# Designing a minibinder for a bacterial phosphatidylethanolamine-binding protein

How does a small helical protein grip a surface made mostly of loops? This site on a bacterial phosphatidylethanolamine-binding protein is rich in proline and glycine, with aromatic and polar side chains on the adjoining strands. A partner has to cover nonpolar surface while making up for any hydrogen bonds to water that it displaces.

Target sequence: MQLKSHRFDHNSEIPRRYSQEGENLSPALEWTGVPAGTQELALIVDDPDAPGAEPWVHWVLYSLSPSNHSLPEGVPHRDHLADPKGARQGINSGNQIGYAGPMPPVGHGSHRYFFKLYALDTKLNLKPGMSKTALLKAMKGHVLADAELMGRYRRG

Starting binder, 90 residues: MSLEEKVEVAKEKLREAVKLNLPELFEGAEYSAELGEGESPGSRRAVLRIKSPKENSDDEIPIEIEDEEEAEKALEKGVYQYIYKRNNMA

This is the structural model for those sequences.
Amino acid sequence: MQLKSHRFDHNSEIPRRYSQEGENLSPALEWTGVPAGTQELALIVDDPDAPGAEPWVHWVLYSLSPSNHSLPEGVPHRDHLADPKGARQGINSGNQIGYAGPMPPVGHGSHRYFFKLYALDTKLNLKPGMSKTALLKAMKGHVLADAELMGRYRRG
Amino acid sequence: MSLEEKVEVAKEKLREAVKLNLPELFEGAEYSAELGEGESPGSRRAVLRIKSPKENSDDEIPIEIEDEEEAEKALEKGVYQYIYKRNNMA
């Protein structure tokens, strides 16, 4: 399974458009190689370089159909999505639904933002608004494959 | 550069980080730094301090320096942990 974006390559800079300094839009994503037997896809985006005790969670998305192979740019900040149909979003570390773009402290240097896609062998049936922690707990023992895309962002 | 000089540089880094990341909260703030002995034998401890008349606050930022060769990294970490505590940015 592979995860990519047409907007930045792995280990490259995330454009300002997708940061809180710009338009704060989620980047368009695409993936290939979803395993046979996949019943649900989930996506978690976080920054382990955040100065706090835990990675800062930028995006939690789940209940994505295995027939989907992409996410559009600018996914709305809604707990239940019409596109992709039936997908649900959880809460980020800013206590908001959906995507929050990079906003590292000015002068702290480059942070790494990990987009992680998971293929699950079951439907989790989670309600909207779940945390990263709750999603990881529900996924335990159900992950068939995962894929990673990493982008960098700095201020100052 | 001596450890004392590195601590003064860290104080100036704190001033700049606050100016750039917390400007409206800490306008007119006063900064100081102290360097003393650490908790463990051979370790050192810096205390950066920010006093904000606007926030009516007086915050201390204690930073353990377990290895003087890593002092700049430890000091920078303490500065940005303080910024993060105040504004939850990442």

All structures and binding changes here are computed, and none is confirmed by experiment. A script picks the swaps, and each variant is compared with the baseline, the best design so far. Swapped residues always belong to the binder, and the residues they touch belong to the target.

Variant 1. L20Y, Q81A and M89E replace residues that touch target Val106, Pro51 and Met103, respectively. The predicted effect is positive, and all three swaps enter the baseline. Tyr20 and Ala81 keep the same partners, while Glu89 lies against Trp56. The binder shifts, losing a backbone hydrogen bond from its Ala90 but gaining a bond from its Asn21 to Arg155 and packing from its Lys77 and Ile83. This new seating may explain the gain, though no single swap can take the credit.

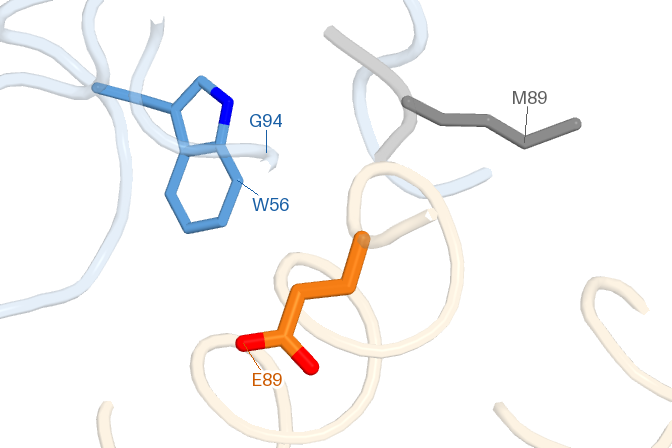
M89E near target Trp56 and Gly94, with the old binder overlaid on the new pose; the old side chain is gray, the new one orange and the target blue. Each close-up shows one of several predicted models, with close polar atoms joined by dashes; the description keeps to bonds found in a majority of the models.

Variant 2. I83L, N87Y and N88K alter the second helix, where Ile83 touches Pro105, Asn87 touches Met103, and Asn88 rests on Trp56 while hydrogen bonding to target Gln20 and the Met103 backbone. The variant is predicted to bind far worse. In a shifted pose, Tyr87 bonds to Arg155 and the Met103 backbone, but Lys88 only grazes Trp56. Losing the Asn88 bonds probably outweighs the additions.

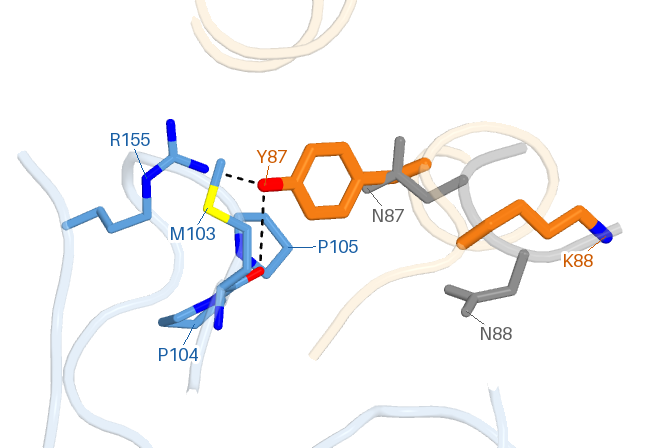
N87Y and N88K near target Met103, Pro105 and Arg155, with the old binder overlaid on the new pose.

Variant 3. Y20K, K77G and I83T change the side chains covering target Val106, the Pro51–Gly52 pair and Pro105. The combination is computed to be strongly unfavorable. Thr83 still meets Pro105, but Lys20 hardly reaches Val106, Gly77 has no lasting contact, and binder Tyr80 loses its bond to Gly107 while gaining one to His111. Thinner packing is a likely cause, and glycine may also loosen the helix.

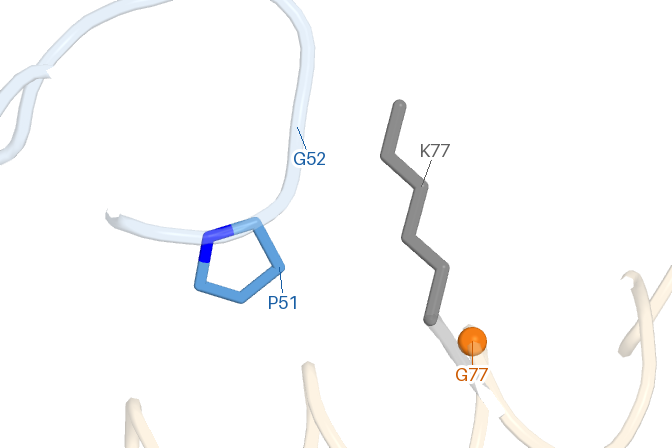
K77G beside target Pro51 and Gly52.

Variant 4. Y20E and A81V alter contacts with Val106 and Pro51, while N88M replaces the amide bonded to target Gln20 and Met103. Together they are predicted to destabilize the complex greatly. All three new residues touch the target, but methionine cannot reproduce those hydrogen bonds, and binder Tyr84 loses its own to Asp47 and His58. Packing seems a poor substitute for these polar links.

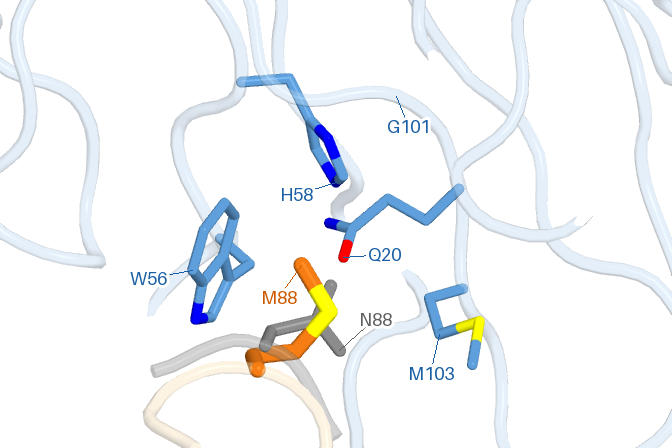
N88M among target Gln20, Trp56, His58 and Met103.

Variant 5. A81W and N87Y enlarge the residues touching Pro51 and Met103, and N88G removes the side chain bridging target Gln20 and Met103. The predicted effect is strongly negative. No reliable binding arrangement emerges, so crowding and lost hydrogen bonds are only possible explanations.

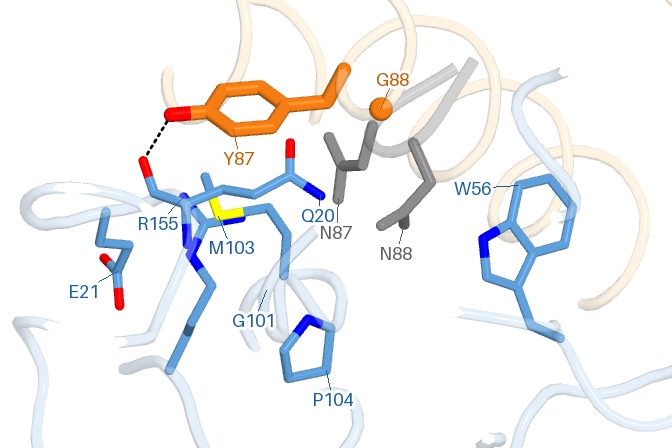
N87Y and N88G near target Gln20, Trp56, Met103 and Arg155.

Variant 6. Y80H and A81Y change neighbors that both touch Pro51; Tyr80 also lies against Pro105, Gly107 and His108, bonding to the Gly107 backbone. Predicted binding is much worse. His80 bonds to His108 instead of Gly107, and Tyr81 covers Pro51 and Gly52. The shorter ring at position 80 may lack the necessary reach, although either swap could be responsible.

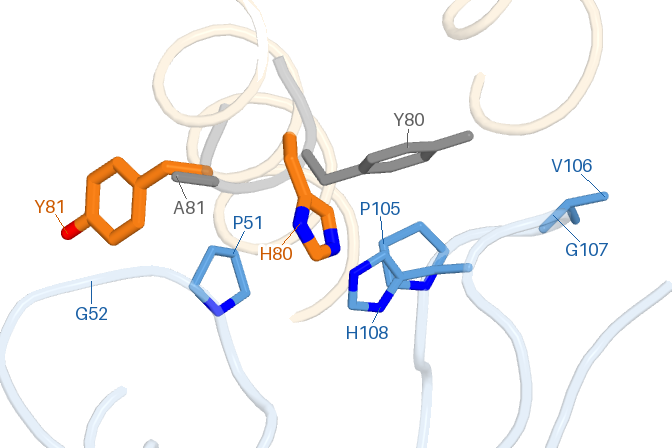
Y80H and A81Y near target Pro51, Gly52, Gly107 and His108.

Variant 7. I83F and N87Y put aromatic rings where the baseline touches Pro105 and Met103. This pair is computed to be highly unfavorable. The binder cannot be placed with confidence; perhaps two rings a helical turn apart crowd the target loop.

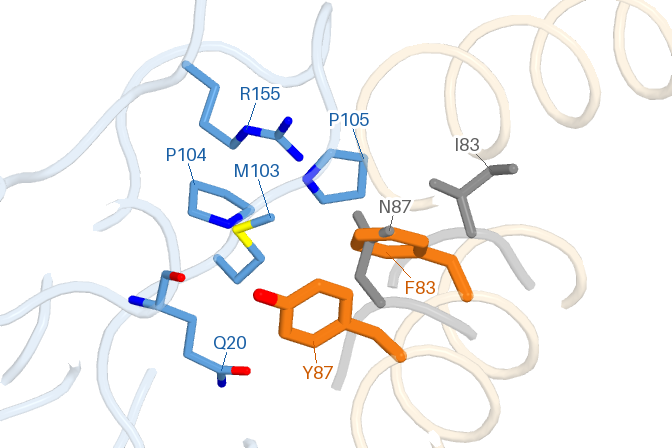
I83F and N87Y beside target Met103, Pro104 and Pro105.

Variant 8. K77L replaces the lysine lying on Pro51 and Gly52, and A90I enlarges the terminal residue touching Gln96. The variant is predicted to bind far worse. Its position on the target is uncertain, leaving no contacts to explain the drop.

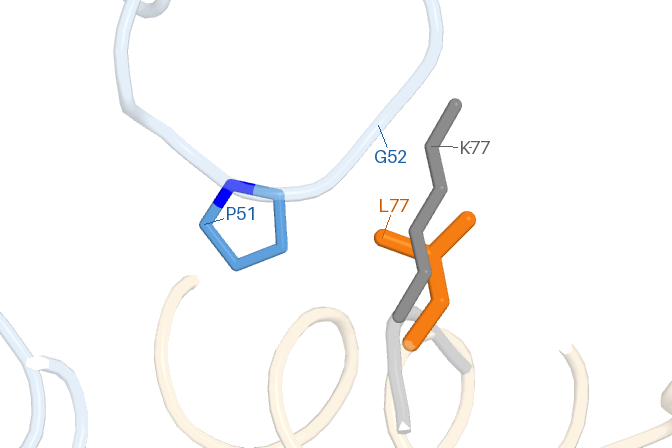
K77L next to target Pro51 and Gly52.

Variant 9. Y84L, N87W and E89I come together. Tyr84 hydrogen bonds to Asp47 and His58 amid Ala50, Pro51, Trp56, Pro105 and His111, while Asn87 touches Met103 and Glu89 touches Trp56. The predicted effect is negative. Leu84 retains only Pro51 and Trp56, and the binder moves, bringing Trp87 against Met103 and Arg155, and Ile89 against target Gln20 and Met103. These contacts and new bonds from binder Asn88 may partly offset losing the tyrosine's ring and hydroxyl.

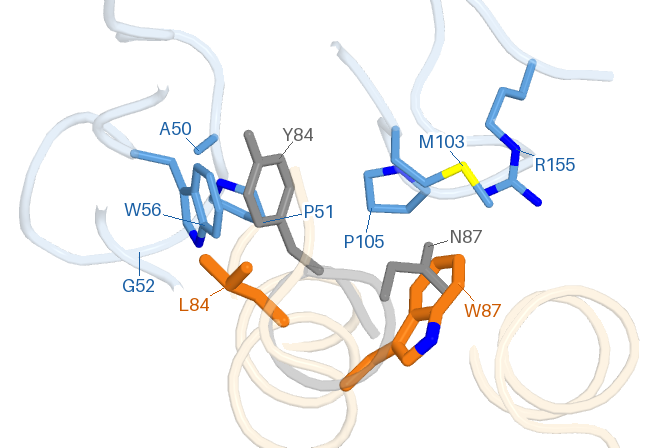
Y84L and N87W among target Pro51, Trp56, Met103 and Arg155.

Variant 10. N87Q lengthens the amide touching Met103, and E89L removes the charge beside Trp56. The swaps are predicted to destabilize the complex severely. Leu89 moves to Met103, Gln87 finds no steady partner, and the shifted binder loses the bonds from its Asn21 to Arg155 and its Tyr84 to Asp47. Methionine, isoleucine and leucine at position 89 all contact Met103, so nonpolar residues here may encourage a poorer seating.

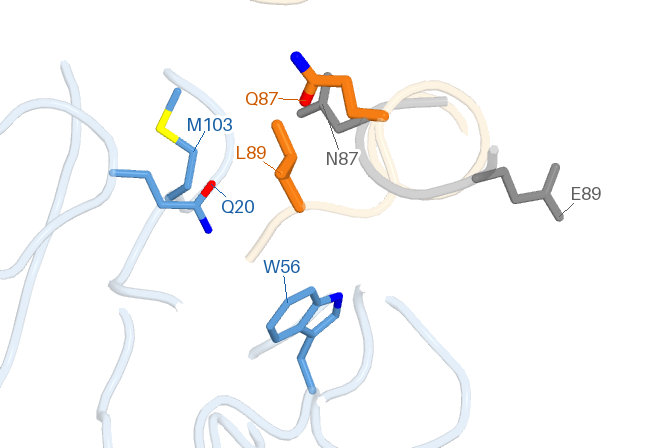
N87Q and E89L near target Gln20, Trp56 and Met103, with the old binder overlaid on the new pose.

Variant 11. Y20M, N21Q and A90Y alter a contact with Val106, an amide bonded to Arg155 and the Val106 backbone, and a contact with Gln96. The result is computed to be unfavorable. Met20 and Gln21 stay on Val106, but Gln21 gives up Arg155 and packing on Pro105, while Tyr90 makes no stable contact. Asparagine's shorter length may suit this loop better.

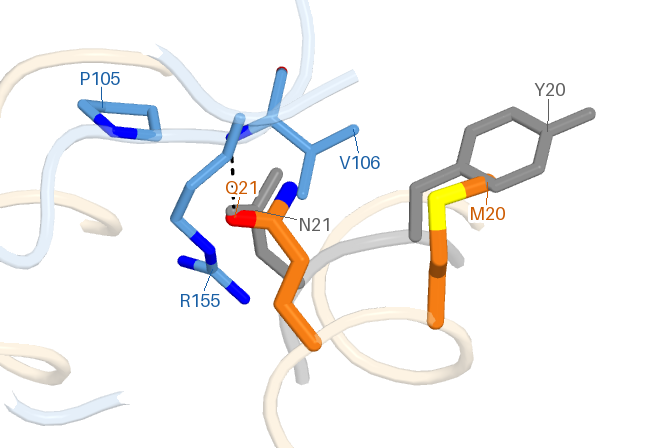
Y20M and N21Q beside target Pro105, Val106 and Arg155.

Variant 12. N87Y and A90V add bulk at the contacts with Met103 and Gln96. Binding is predicted to be much worse, with no dependable pose to inspect. Every variant containing Tyr87 so far fares badly, which casts suspicion on it, though it is never tested alone.

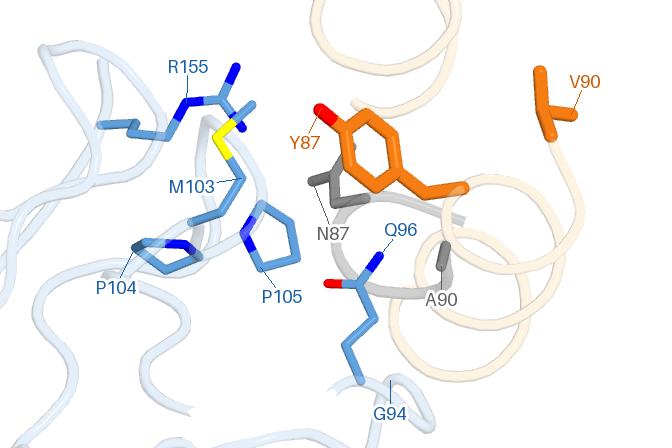
N87Y and A90V near target Gln96, Met103 and Arg155.

Variant 13. Y80N, Y84T and N88T replace the residues that hydrogen bond to target Gly107, to Asp47 and His58, and to Gln20 and Met103. The predicted effect is sharply negative. No trustworthy complex emerges, plausibly because the small replacements cannot supply the same packing or reach.

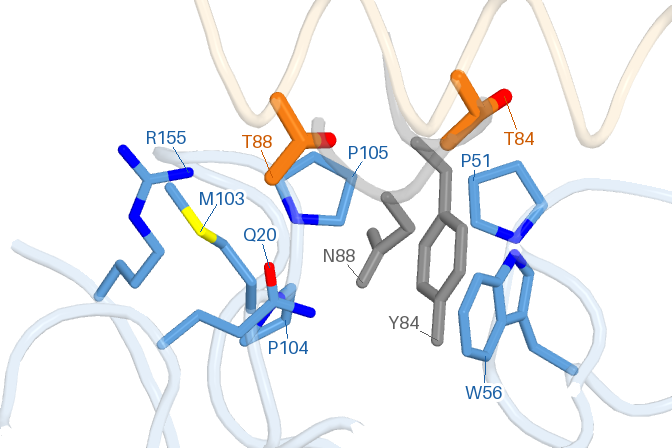
Y84T and N88T among target Gln20, Pro51, Trp56 and Met103.

Variant 14. N88D and E89D modify two residues on Trp56, the first also bonded to target Gln20 and Met103. These swaps are computed to be very unfavorable, and the binder's placement becomes uncertain. Aspartate resembles asparagine in shape but carries a charge and lacks its hydrogen bond donor, which may matter here.

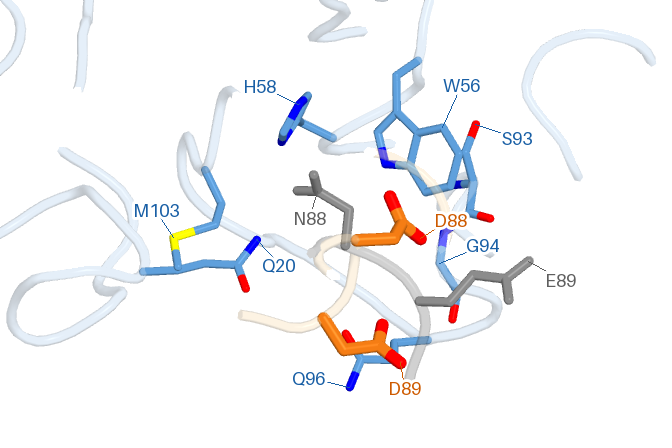
N88D and E89D near target Gln20, Trp56 and Met103, with the variant overlaid on the earlier pose.

Variant 15. Y20L restores the starting residue against Val106, and A81K lengthens the side chain touching Pro51. The variant is predicted to bind better and becomes the baseline. Leu20 keeps Val106, and Lys81 spans Pro51 and Gly52, while binder Tyr80 leaves Pro51. Lysine may cover the loop with its carbon chain while keeping its charge in water, but Leu20 could also contribute.

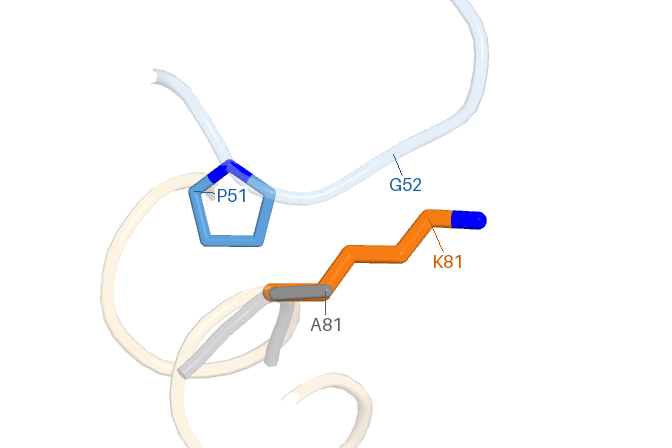
A81K beside target Pro51 and Gly52.

Variant 16. K81L and I83M replace the lysine on Pro51 and Gly52 and the isoleucine on Pro105. They are predicted to destabilize the complex. Both new residues keep the same partners, and binder Ala90 adds a backbone bond to Gly94, so the contacts do not explain the decline.

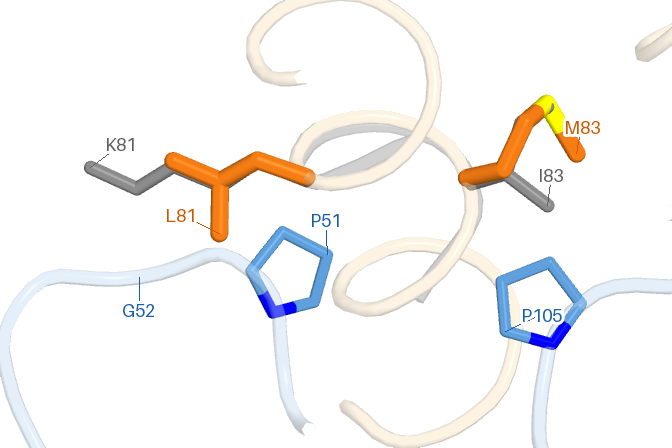
K81L and I83M near target Pro51, Gly52 and Pro105.

Variant 17. K77L changes the other lysine on Pro51 and Gly52, and N87R replaces an asparagine that, in this baseline, touches Met103 and bonds to its backbone. The predicted effect is strongly negative. No pose is reliable, as in the earlier variant with Leu77, so the cause remains open.

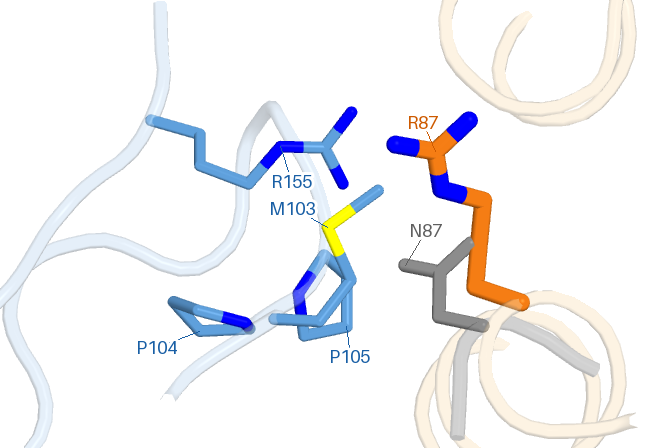
N87R near target Met103, Pro105 and Arg155, with the variant overlaid on the earlier pose.

The best design is variant 15, which differs from the start only by Q81K and M89E. It is predicted to bind far better than the starting binder, with a confidently modelled interface.

Final sequence: MSLEEKVEVAKEKLREAVKLNLPELFEGAEYSAELGEGESPGSRRAVLRIKSPKENSDDEIPIEIEDEEEAEKALEKGVYKYIYKRNNEA

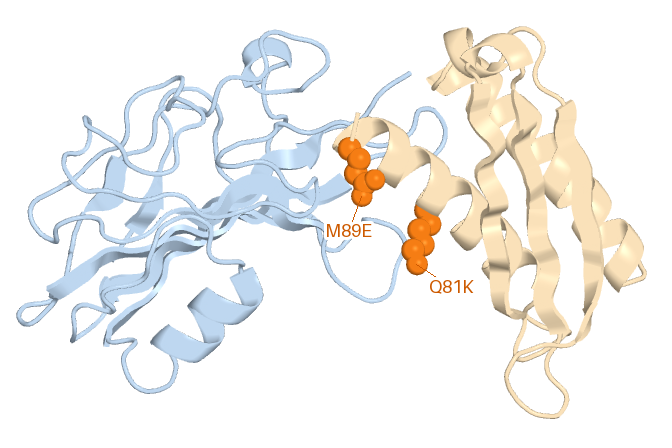
The final complex, with the target pale blue, the binder pale orange, and the Q81K and M89E side chains as orange spheres.

What does this target want? The predictions favor a second helix that pairs packing with well-placed hydrogen bonds: binder Tyr84 reaching target Asp47 and His58, Tyr80 reaching the Gly107 backbone, and Asn88 linking target Gln20 and Met103. On the first helix, they favor Leu20 against Val106 and Asn21 bonded to Val106 and Arg155.

Around that core, the preferred binder has lysines at 77 and 81 over Pro51 and Gly52, Ile83 on Pro105, a compact Asn87 on Met103, and Glu89 beside Trp56. Because the swaps come in groups, these individual preferences are inferences. The predictions argue against shrinking either tyrosine, replacing Asn88, enlarging positions 87 or 90, or trading the flanking charged residues for nonpolar ones.